A helical surface that mixes acidic, small polar and greasy side chains poses a chemical problem for any binder. Covering the hydrophobic groups releases water favorably, but covering the polar ones is costly unless they receive new partners. The surface considered here belongs to a WXG100 family type VII secretion target from Cyanophyceae, and the binder is a nanobody. Every structure and effect described comes from computation, with designs compared by a score for the modelled interface and none tested by experiment.

Target sequence: MSEYDQRQLHLMSEYIKEFEQGKLKLESLIDTLEALMVSLQTTEASWKDAFESEWWTLEQLYAVALEQSETNLLSSSRDAIDETIVNMKHLLGEVLSPKAALGV

Starting nanobody: QVQLVESGGGLVRPGGSLRLSCAASGSVVRLLFGGWYRQAPGKQRELVARINYDGSTDYADSVKGRFTISRDNAKNAVYLQMNSLKPEDTAVYYCNALVESDKIGKYWGQGTQVTVSS

Modelled complex:
Amino acid sequence: MSEYDQRQLHLMSEYIKEFEQGKLKLESLIDTLEALMVSLQTTEASWKDAFESEWWTLEQLYAVALEQSETNLLSSSRDAIDETIVNMKHLLGEVLSPKAALGV
Amino acid sequence: QVQLVESGGGLVRPGGSLRLSCAASGSVVRLLFGGWYRQAPGKQRELVARINYDGSTDYADSVKGRFTISRDNAKNAVYLQMNSLKPEDTAVYYCNALVESDKIGKYWGQGTQVTVSS
Repeated sequence: MSEYDQRQLHLMSEYIKEFEQGKLKLESLIDTLEALMVSLQTTEASWKDAFESEWWTLEQLYAVALEQSETNLLSSSRDAIDETIVNMKHLLGEVLSPKAALGV
Repeated sequence: QVQLVESGGGLVRPGGSLRLSCAASGSVVRLLFGGWYRQAPGKQRELVARINYDGSTDYADSVKGRFTISRDNAKNAVYLQMNSLKPEDTAVYYCNALVESDKIGKYWGQGTQVTVSS
């Protein structure tokens, strides 16, 4: 994996942390992750597909939020958003692990 | 307690058709989006088709013109009509959906085998 892709993946992790800290809004996280994800050059297609699936879930949750009043959606969607964030962090932890290439 | 129930898989000859169904069961208010992924032995899971919250659809290039995704909001179900099937469509097909019940959650079906063979 290229040094460029490693930097992009680390940025993705940092923006997720900012979102979890309340320093970044959900819309901004979605847009930023999209830009970083599409910038990846050498990261395996299987990983990119798995991450896109989680990113897409956040996009759909945000679209639901825009249709409903803001207060009810945050309550009803919180568990789904949190689960998606956990899955994204897991994917990033795996691809940035020194053991990612072993295949065992 | 929401579950996705898949059906419609099976064995079919090249050029044949199958219709996959995925229904959300339990205390379901509505289905928010739905889609189908597939995984062949030794391959990674890939998106086949999805129908989004706004009603728009996305298809993998390999299935465009042959597969059609649809949903029935009254039945909380998503369907995949698969026409002109090829041996390379052989895979386990998994339903994925975002479902509203007492909360919003994302669910996966158990998978249904589709085998295209002469």

Residues are numbered sequentially along each chain, without an antibody numbering scheme. At the outset, the nanobody's three loops (CDR1, CDR2 and CDR3) and part of its framework lie against the helices. Its Arg30, Arg50, Lys103 and Lys106 form salt bridges with the target's Glu67, Glu52, Asp79 and Glu54, respectively. Each mutant is made from the template, the best design so far, which it replaces only by scoring above it. Edited residues always belong to the binder.

Mutant 1 changes Asp58 to Leu in CDR2 and Ile104 to Met in CDR3. Asp58 grazes the target's Trp56, while Ile104 rests on target Ser76 and Ser77 and shares a backbone hydrogen bond with Ser76. The mutant scores below the template. Leu58 packs against Trp56, and Met104 shifts to target Leu61, Val64 and Ala80. However, the backbone bond disappears, as do Arg50's salt bridge and the bond from binder Asn52 to Trp56. The added hydrophobic contact apparently does not repay these polar losses.

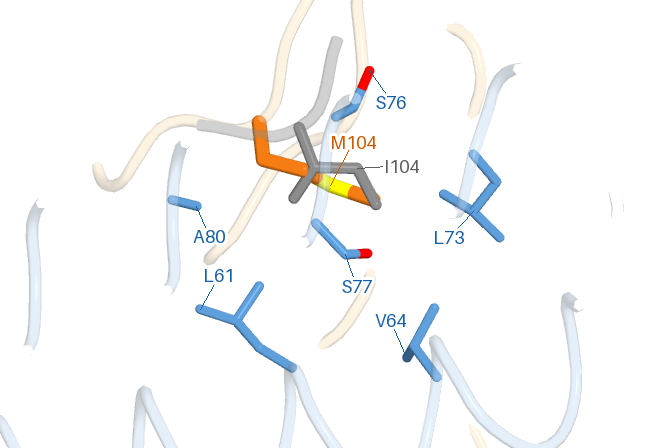
Ile104 to Met near target Leu61, Val64, Ser76 and Ser77, with the old side chain gray, the new one orange and target residues blue. In every panel, a dashed line is a polar contact in that particular model; some don't hold up in repeat predictions, and the text doesn't count them.

Mutant 2 combines Asn52 to Gly in CDR2 with Ile104 to Val. Asn52 hydrogen-bonds to target Trp56 and lies against both it and Gln60; Ile104 again starts beside Ser76 and Ser77. The modelled interaction gets stronger, and this becomes the template. Gly52 hardly reaches the target, Val104 stays on Ser77, and the binder's Phe33 gains contact with target Thr57. Smaller side chains may let the surfaces settle together, though the contacts offer no clear explanation.

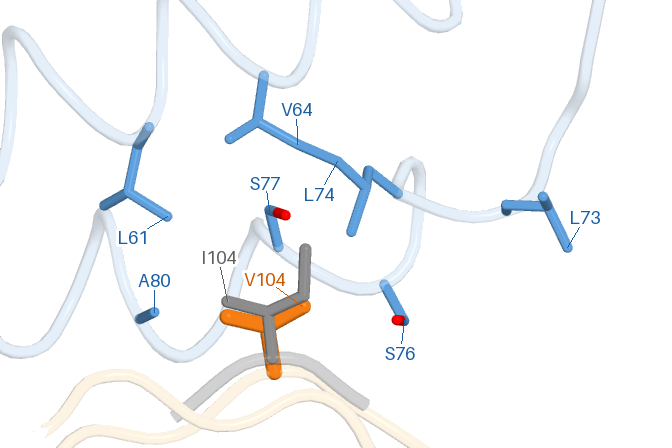
Ile104 to Val, with target Leu61, Ser76, Ser77 and Ala80.

Mutant 3 carries Arg50 to Tyr and Tyr53 to Asn, both in CDR2. Besides pairing with target Glu52, Arg50 lies against Trp56. Tyr53 contacts target Val64, hydrogen-bonds to Glu67 and makes a backbone bond to Gln60. By the model, the mutant is far less likely to bind, and no reliable complex emerges. Losing the charge pair is a plausible cause, but the smaller residue at 53 may contribute.

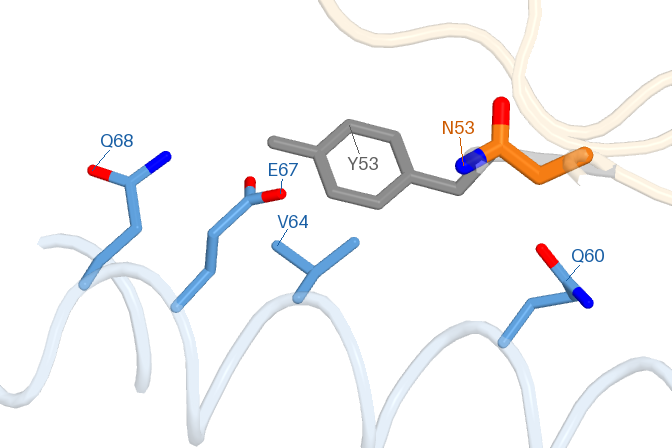
Tyr53 to Asn, with target Gln60, Val64, Glu67 and Gln68.

Mutant 4 takes Tyr53 to Val and, in CDR3, Lys106 to Arg. The tyrosine spans target Gln60, Val64 and Glu67; the lysine pairs with Glu54 and both touches and hydrogen-bonds to Thr57. The result is superior by the score, so both edits are carried forward. Val53 preserves the backbone bond to Gln60, which needs no aromatic ring. Arg106 keeps the salt bridge and also reaches target Glu83 and Thr84, probably because its broad guanidinium group can serve several partners at once.

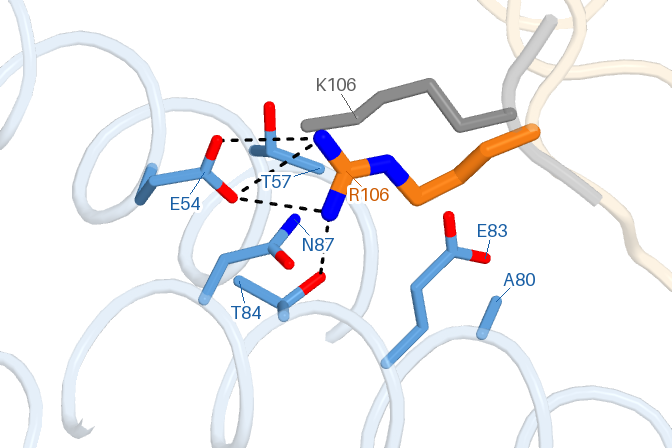
Lys106 to Arg, with target Glu54, Thr57, Glu83 and Thr84.

In mutant 5 the edits are Arg50 to His and Gly52 to Leu. Arg50 engages target Glu52 and Trp56, whereas Gly52 only brushes Trp56 and Gln60. The mutant scores far below the template, and its placement on the target is uncertain. Histidine is shorter than arginine and mostly neutral, and leucine may crowd the space next to Trp56.

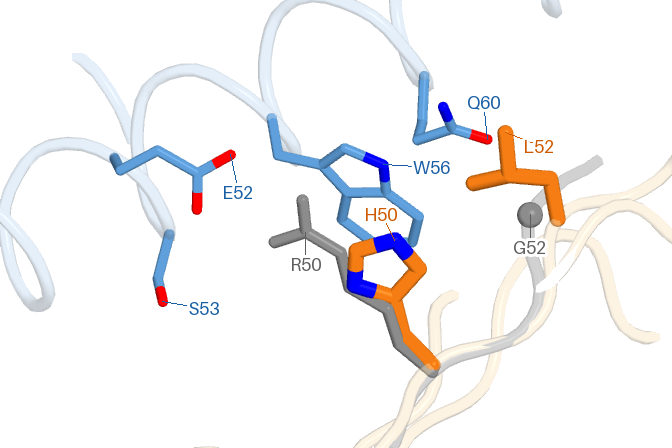
Arg50 to His and Gly52 to Leu, laid onto the template's pose near target Glu52, Trp56 and Gln60.

Mutant 6 pairs Leu32 to Ser in CDR1 with Gly52 to Leu. Leu32 lies on target Val64, and Gly52 sits at the edge of contact with Trp56 and Gln60. This design is greatly inferior by the score and has no dependable docked structure. Leu52 now disappoints with Arg50 intact, consistent with crowding, although serine also removes a hydrophobic partner for Val64.

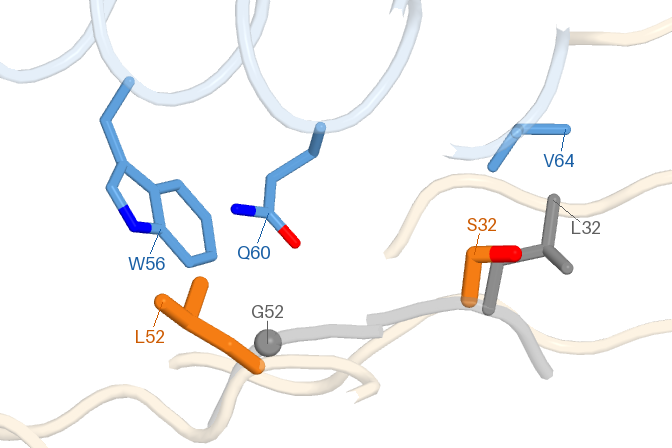
Gly52 to Leu and Leu32 to Ser, laid onto the template's pose near target Trp56, Gln60 and Val64.

Mutant 7 alters the same positions, Leu32 to Arg and Gly52 to Ala, where the template meets target Val64 and skims Trp56 and Gln60. The modelled interaction gets weaker. Ala52 packs against Trp56, and Arg32 keeps contact with Val64 while pairing with target Glu67. Since the binder's Arg30 loses its own bridge to Glu67, the new charge pair appears merely to replace an existing one.

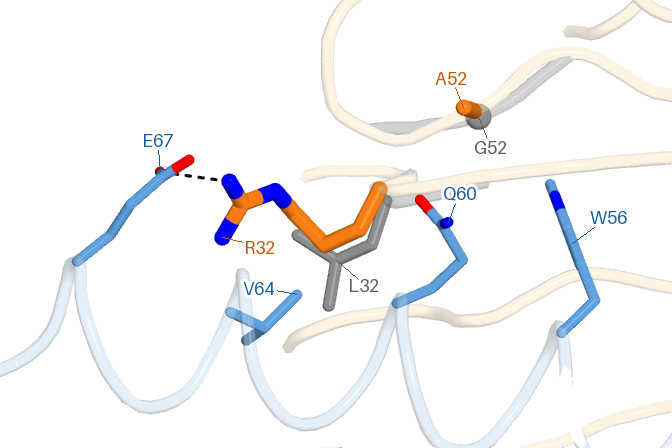
Leu32 to Arg and Gly52 to Ala, with target Trp56, Val64 and Glu67.

Mutant 8 introduces Phe33 to Gly in CDR1, with Leu98 to Met and Arg106 to Ser in CDR3. Phe33 covers target Trp56, Thr57 and Gln60, Leu98 touches Leu61, and Arg106 engages Glu54, Thr57, Glu83 and Thr84. The model makes this design much less likely to bind. Met98 reaches Gln60 and Leu61, but Gly33 and Ser106 hold no lasting contacts, and the framework's Tyr37 loses its hydrogen bond to target Ser53. Removing two large side chains probably leaves the interface underfilled.

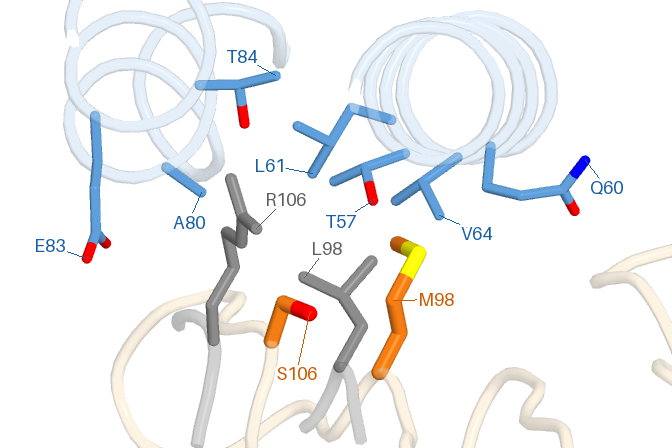
Arg106 to Ser and Leu98 to Met, with target Thr57, Gln60, Leu61 and Glu83.

Mutant 9 has Phe33 to Ala, Leu98 to Tyr and Glu100 to Leu. The first two positions cover the target from Trp56 to Leu61, while Glu100 in CDR3 just reaches Gln68. It scores well below the template. Ala33 touches only Trp56, and Leu100 finds no stable partner. Tyr98 leaves Leu61 for Trp56 and Thr57, hydrogen-bonding to the latter, perhaps drawn into the space vacated by Phe33. Binder Tyr37 and Arg106 also lose hydrogen bonds.

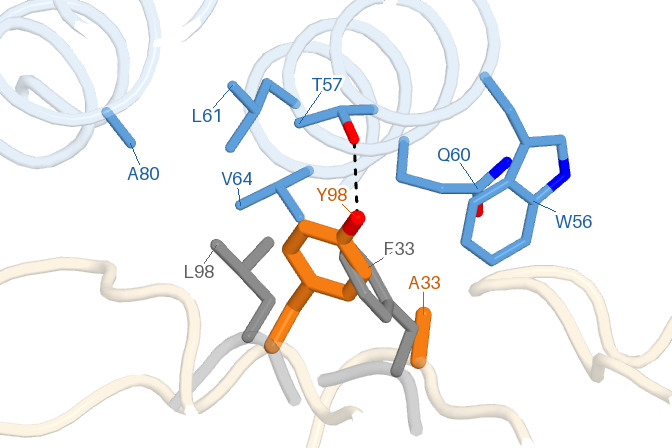
Leu98 to Tyr and Phe33 to Ala, with target Trp56, Thr57, Gln60 and Leu61.

Mutant 10 places aromatic rings at two positions, Leu32 to Phe and Arg50 to Phe, replacing the partners of target Val64 and of Glu52 and Trp56. It is far inferior by the score, with no convincing binding mode. A phenyl ring could in principle lie against Trp56, but it cannot balance the charge of Glu52.

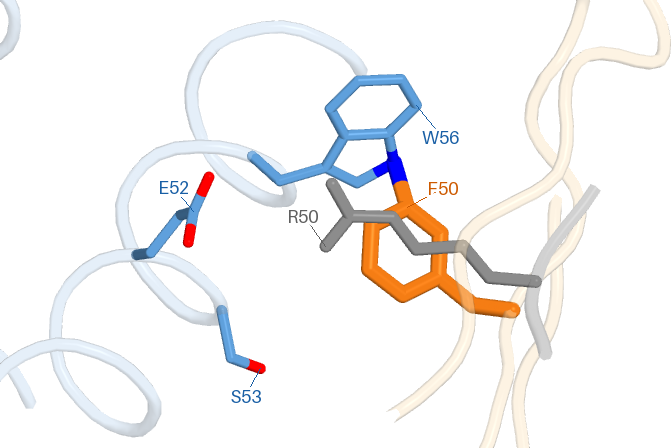
Arg50 to Phe, with target Glu52, Ser53 and Trp56.

Mutant 11 combines Leu32 to Met, Ile51 to Phe in CDR2, and Leu98 to Glu. The leucines meet target Val64 and Leu61, and Ile51 scarcely contacts Trp56. Binding is much less likely by the model, which settles on no firm arrangement. A carboxylate beside Leu61 would be costly to bury, though either accompanying edit could share the blame.

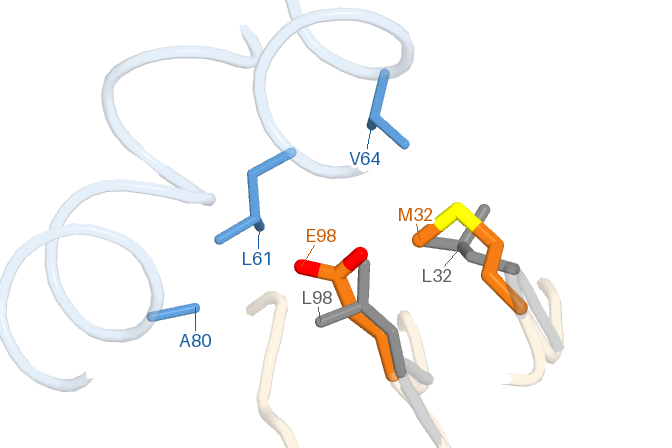
Leu98 to Glu and Leu32 to Met, laid onto the template's pose near target Leu61, Val64 and Ala80.

Mutant 12 makes the edits Leu32 to Gln and Ile51 to Leu, at the contact with target Val64 and the marginal one with Trp56. It falls far below the template in score and cannot be placed with confidence. A polar amide is probably a poor partner for valine, and reshaping residue 51 may disturb the support for CDR2.

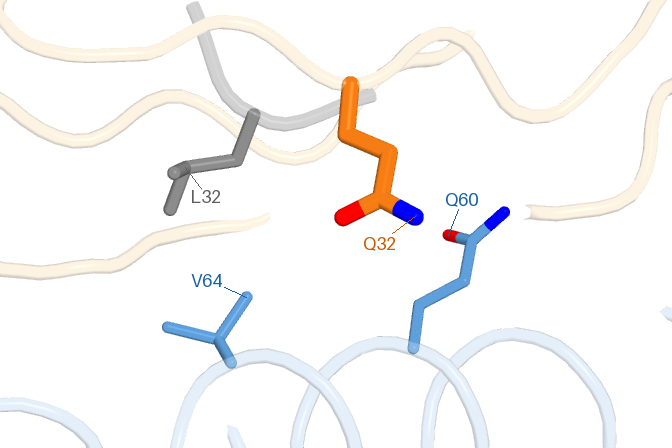
Leu32 to Gln, with target Gln60 and Val64.

Mutant 13 carries Phe33 to Tyr, Ile51 to Leu and Arg106 to Tyr. Phe33 lies over target Trp56, Thr57 and Gln60, Ile51 is peripheral, and Arg106 links Glu54 with Thr57, Glu83 and Thr84. The modelled interaction gets much weaker. Tyr33 gives up Thr57, Leu51 has no consistent contact, and Tyr106 retains only Thr57. The lost salt bridge is a likely contributor. A complex is still predicted with Leu51, which suggests that Gln32 matters in the preceding mutant.

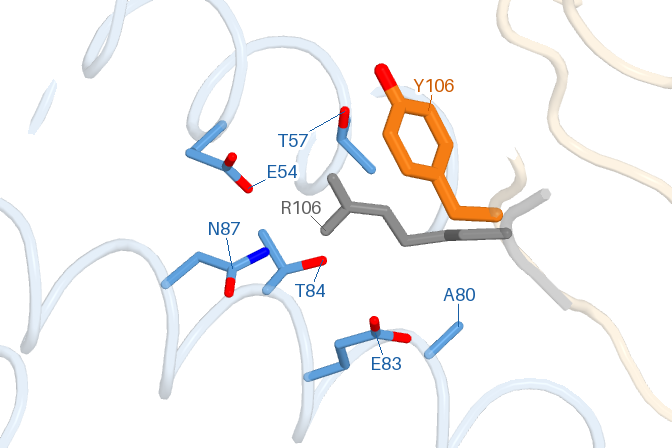
Arg106 to Tyr, with target Glu54, Thr57, Glu83 and Thr84.

Mutant 14 changes Arg50 to Met, Ile51 to Thr and Arg106 to Tyr. The arginines pair with target Glu52 and Glu54, while Ile51 grazes Trp56. The score puts it far below the template, and no trustworthy complex results. Methionine has a long, flexible chain like arginine's but no charge, so both glutamates presumably go without partners.

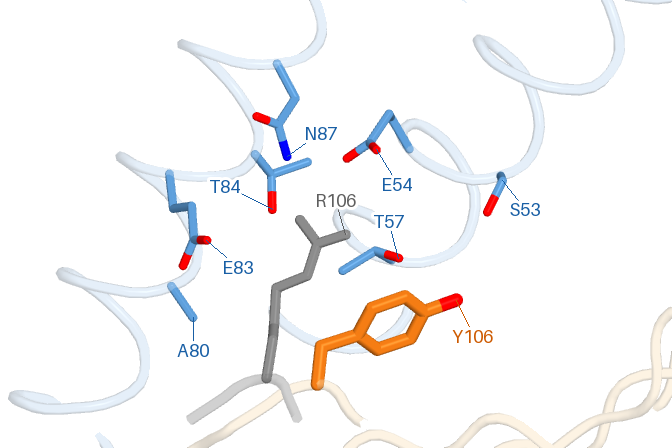
Arg106 to Tyr, with target Ser53, Glu54, Thr57 and Glu83.

Mutant 15 joins Arg50 to Gln with Lys103 to Gly in CDR3, at the salt bridges to target Glu52 and Asp79. It is markedly inferior by the score, and its docking remains unresolved. Glutamine can donate hydrogen bonds, but the removal of two positive charges probably reduces attraction to this acidic surface.

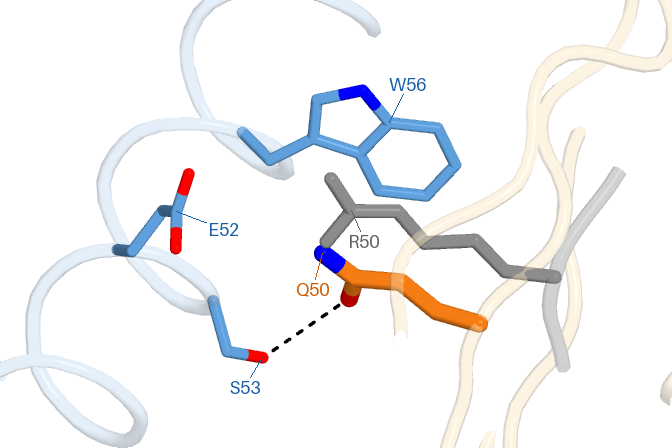
Arg50 to Gln, with target Glu52, Ser53 and Trp56.

Mutant 16 contains Arg50 to His and Asp58 to Pro. Arg50 contacts target Glu52 and Trp56, and Asp58 makes only glancing contact with Trp56. The modelled interaction gets far weaker. His50 packs against target Ser53 and Trp56, Pro58 against Trp56, and binder Leu47 against Ser53, but the bridge to Glu52 is gone. As in mutant 1, extra packing seems unable to replace it, although proline may also strain the backbone.

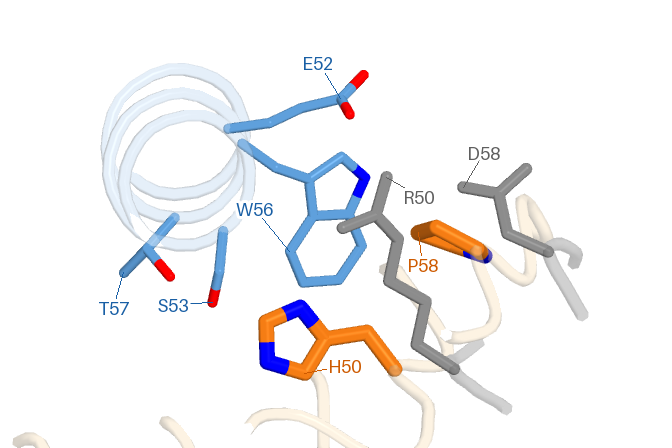
Arg50 to His and Asp58 to Pro, with target Glu52, Ser53 and Trp56.

Mutant 17 takes Val104 to Leu and Arg106 to Tyr. In the current template, Val104 rests on target Ser76 and Ser77 and has the backbone bond to Ser76, while Arg106 spans Glu54 to Thr84. By the model, the mutant is far less likely to bind. Leu104 keeps the packing without the backbone bond, Tyr106 hardly reaches Thr57, and binder Lys103 parts from Asp79. Together the edits appear to loosen the polar attachments of CDR3.

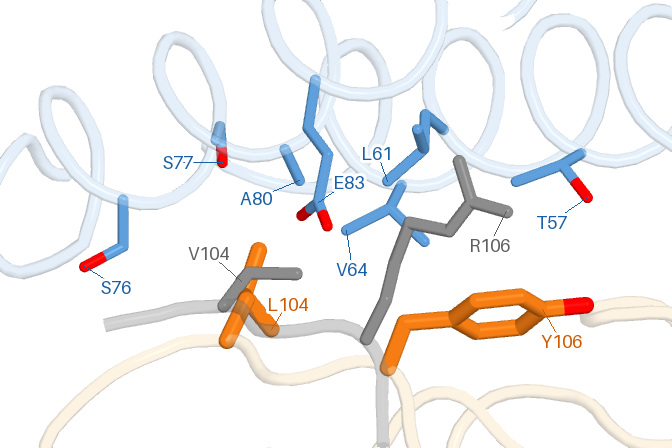
Val104 to Leu and Arg106 to Tyr, with target Thr57, Ser76, Ser77 and Glu83.

Mutant 18 brings together Gly55 to Asp in CDR2 with Leu98 to Phe and Gly105 to Arg in CDR3. Neither glycine has a persistent target contact, and Leu98 touches Leu61. The mutant scores above the template and replaces it. Phe98 covers target Thr57, Leu61 and Ala80, and binder Phe33 now reaches Leu61 too. Arg106 gives up Thr57 and its bond to Thr84 but gains a salt bridge with Glu83. Fuller hydrophobic packing is the likeliest reason, though Asp55 and Arg105, which stay clear of the target, could act indirectly.

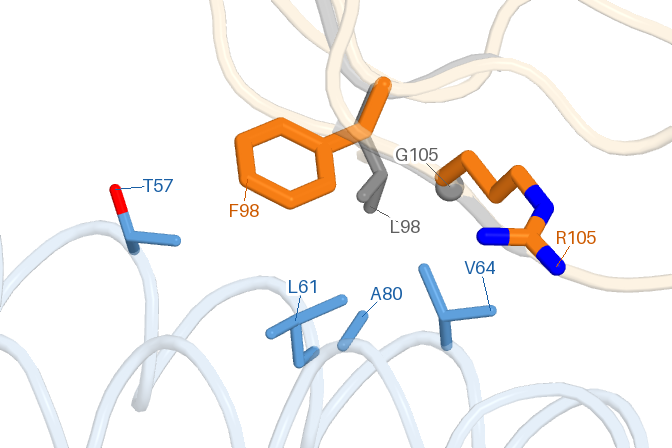
Leu98 to Phe and Gly105 to Arg, with target Thr57, Leu61, Val64 and Ala80.

Mutant 18 is the best design overall. It carries Gly52, Val53, Asp55, Phe98, Val104, Arg105 and Arg106, scores far above the starting nanobody, and has a confidently predicted interface.

Final nanobody: QVQLVESGGGLVRPGGSLRLSCAASGSVVRLLFGGWYRQAPGKQRELVARIGVDDSTDYADSVKGRFTISRDNAKNAVYLQMNSLKPEDTAVYYCNAFVESDKVRRYWGQGTQVTVSS

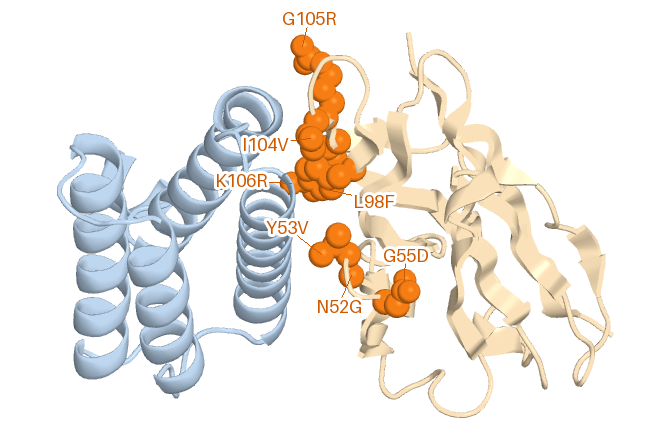
The whole final complex, with the target pale blue, the binder pale orange and the side chains that differ from the start shown as orange spheres.

For this target, the predictions favor a hydrophobic center flanked by positive charges. Binder Phe33 and Phe98 cover the region of target Trp56, Thr57, Gln60, Leu61 and Ala80, while Leu32 and Val53 meet Val64. Around them, Arg50 pairs with target Glu52, Lys103 with Asp79, and Arg106 with Glu54 and Glu83. Hydrogen bonds complete the interface, from binder Tyr37 to Ser53, from Glu100 to Gln68, and through the backbone from Val53 to Gln60 and Val104 to Ser76. Glycine at 52 and a compact valine at 104 suit the modelled fit.

The predictions disfavor neutral replacements at binder positions 50 and 106, bulk at 52, small residues at 33 and an acid at 98, and no design that replaces Leu32 or Ile51 improves on its template. Because every mutant combines edits, these preferences are inferred from patterns and none is isolated. The most consistent is that added packing is favored only when the charge pairs around it survive.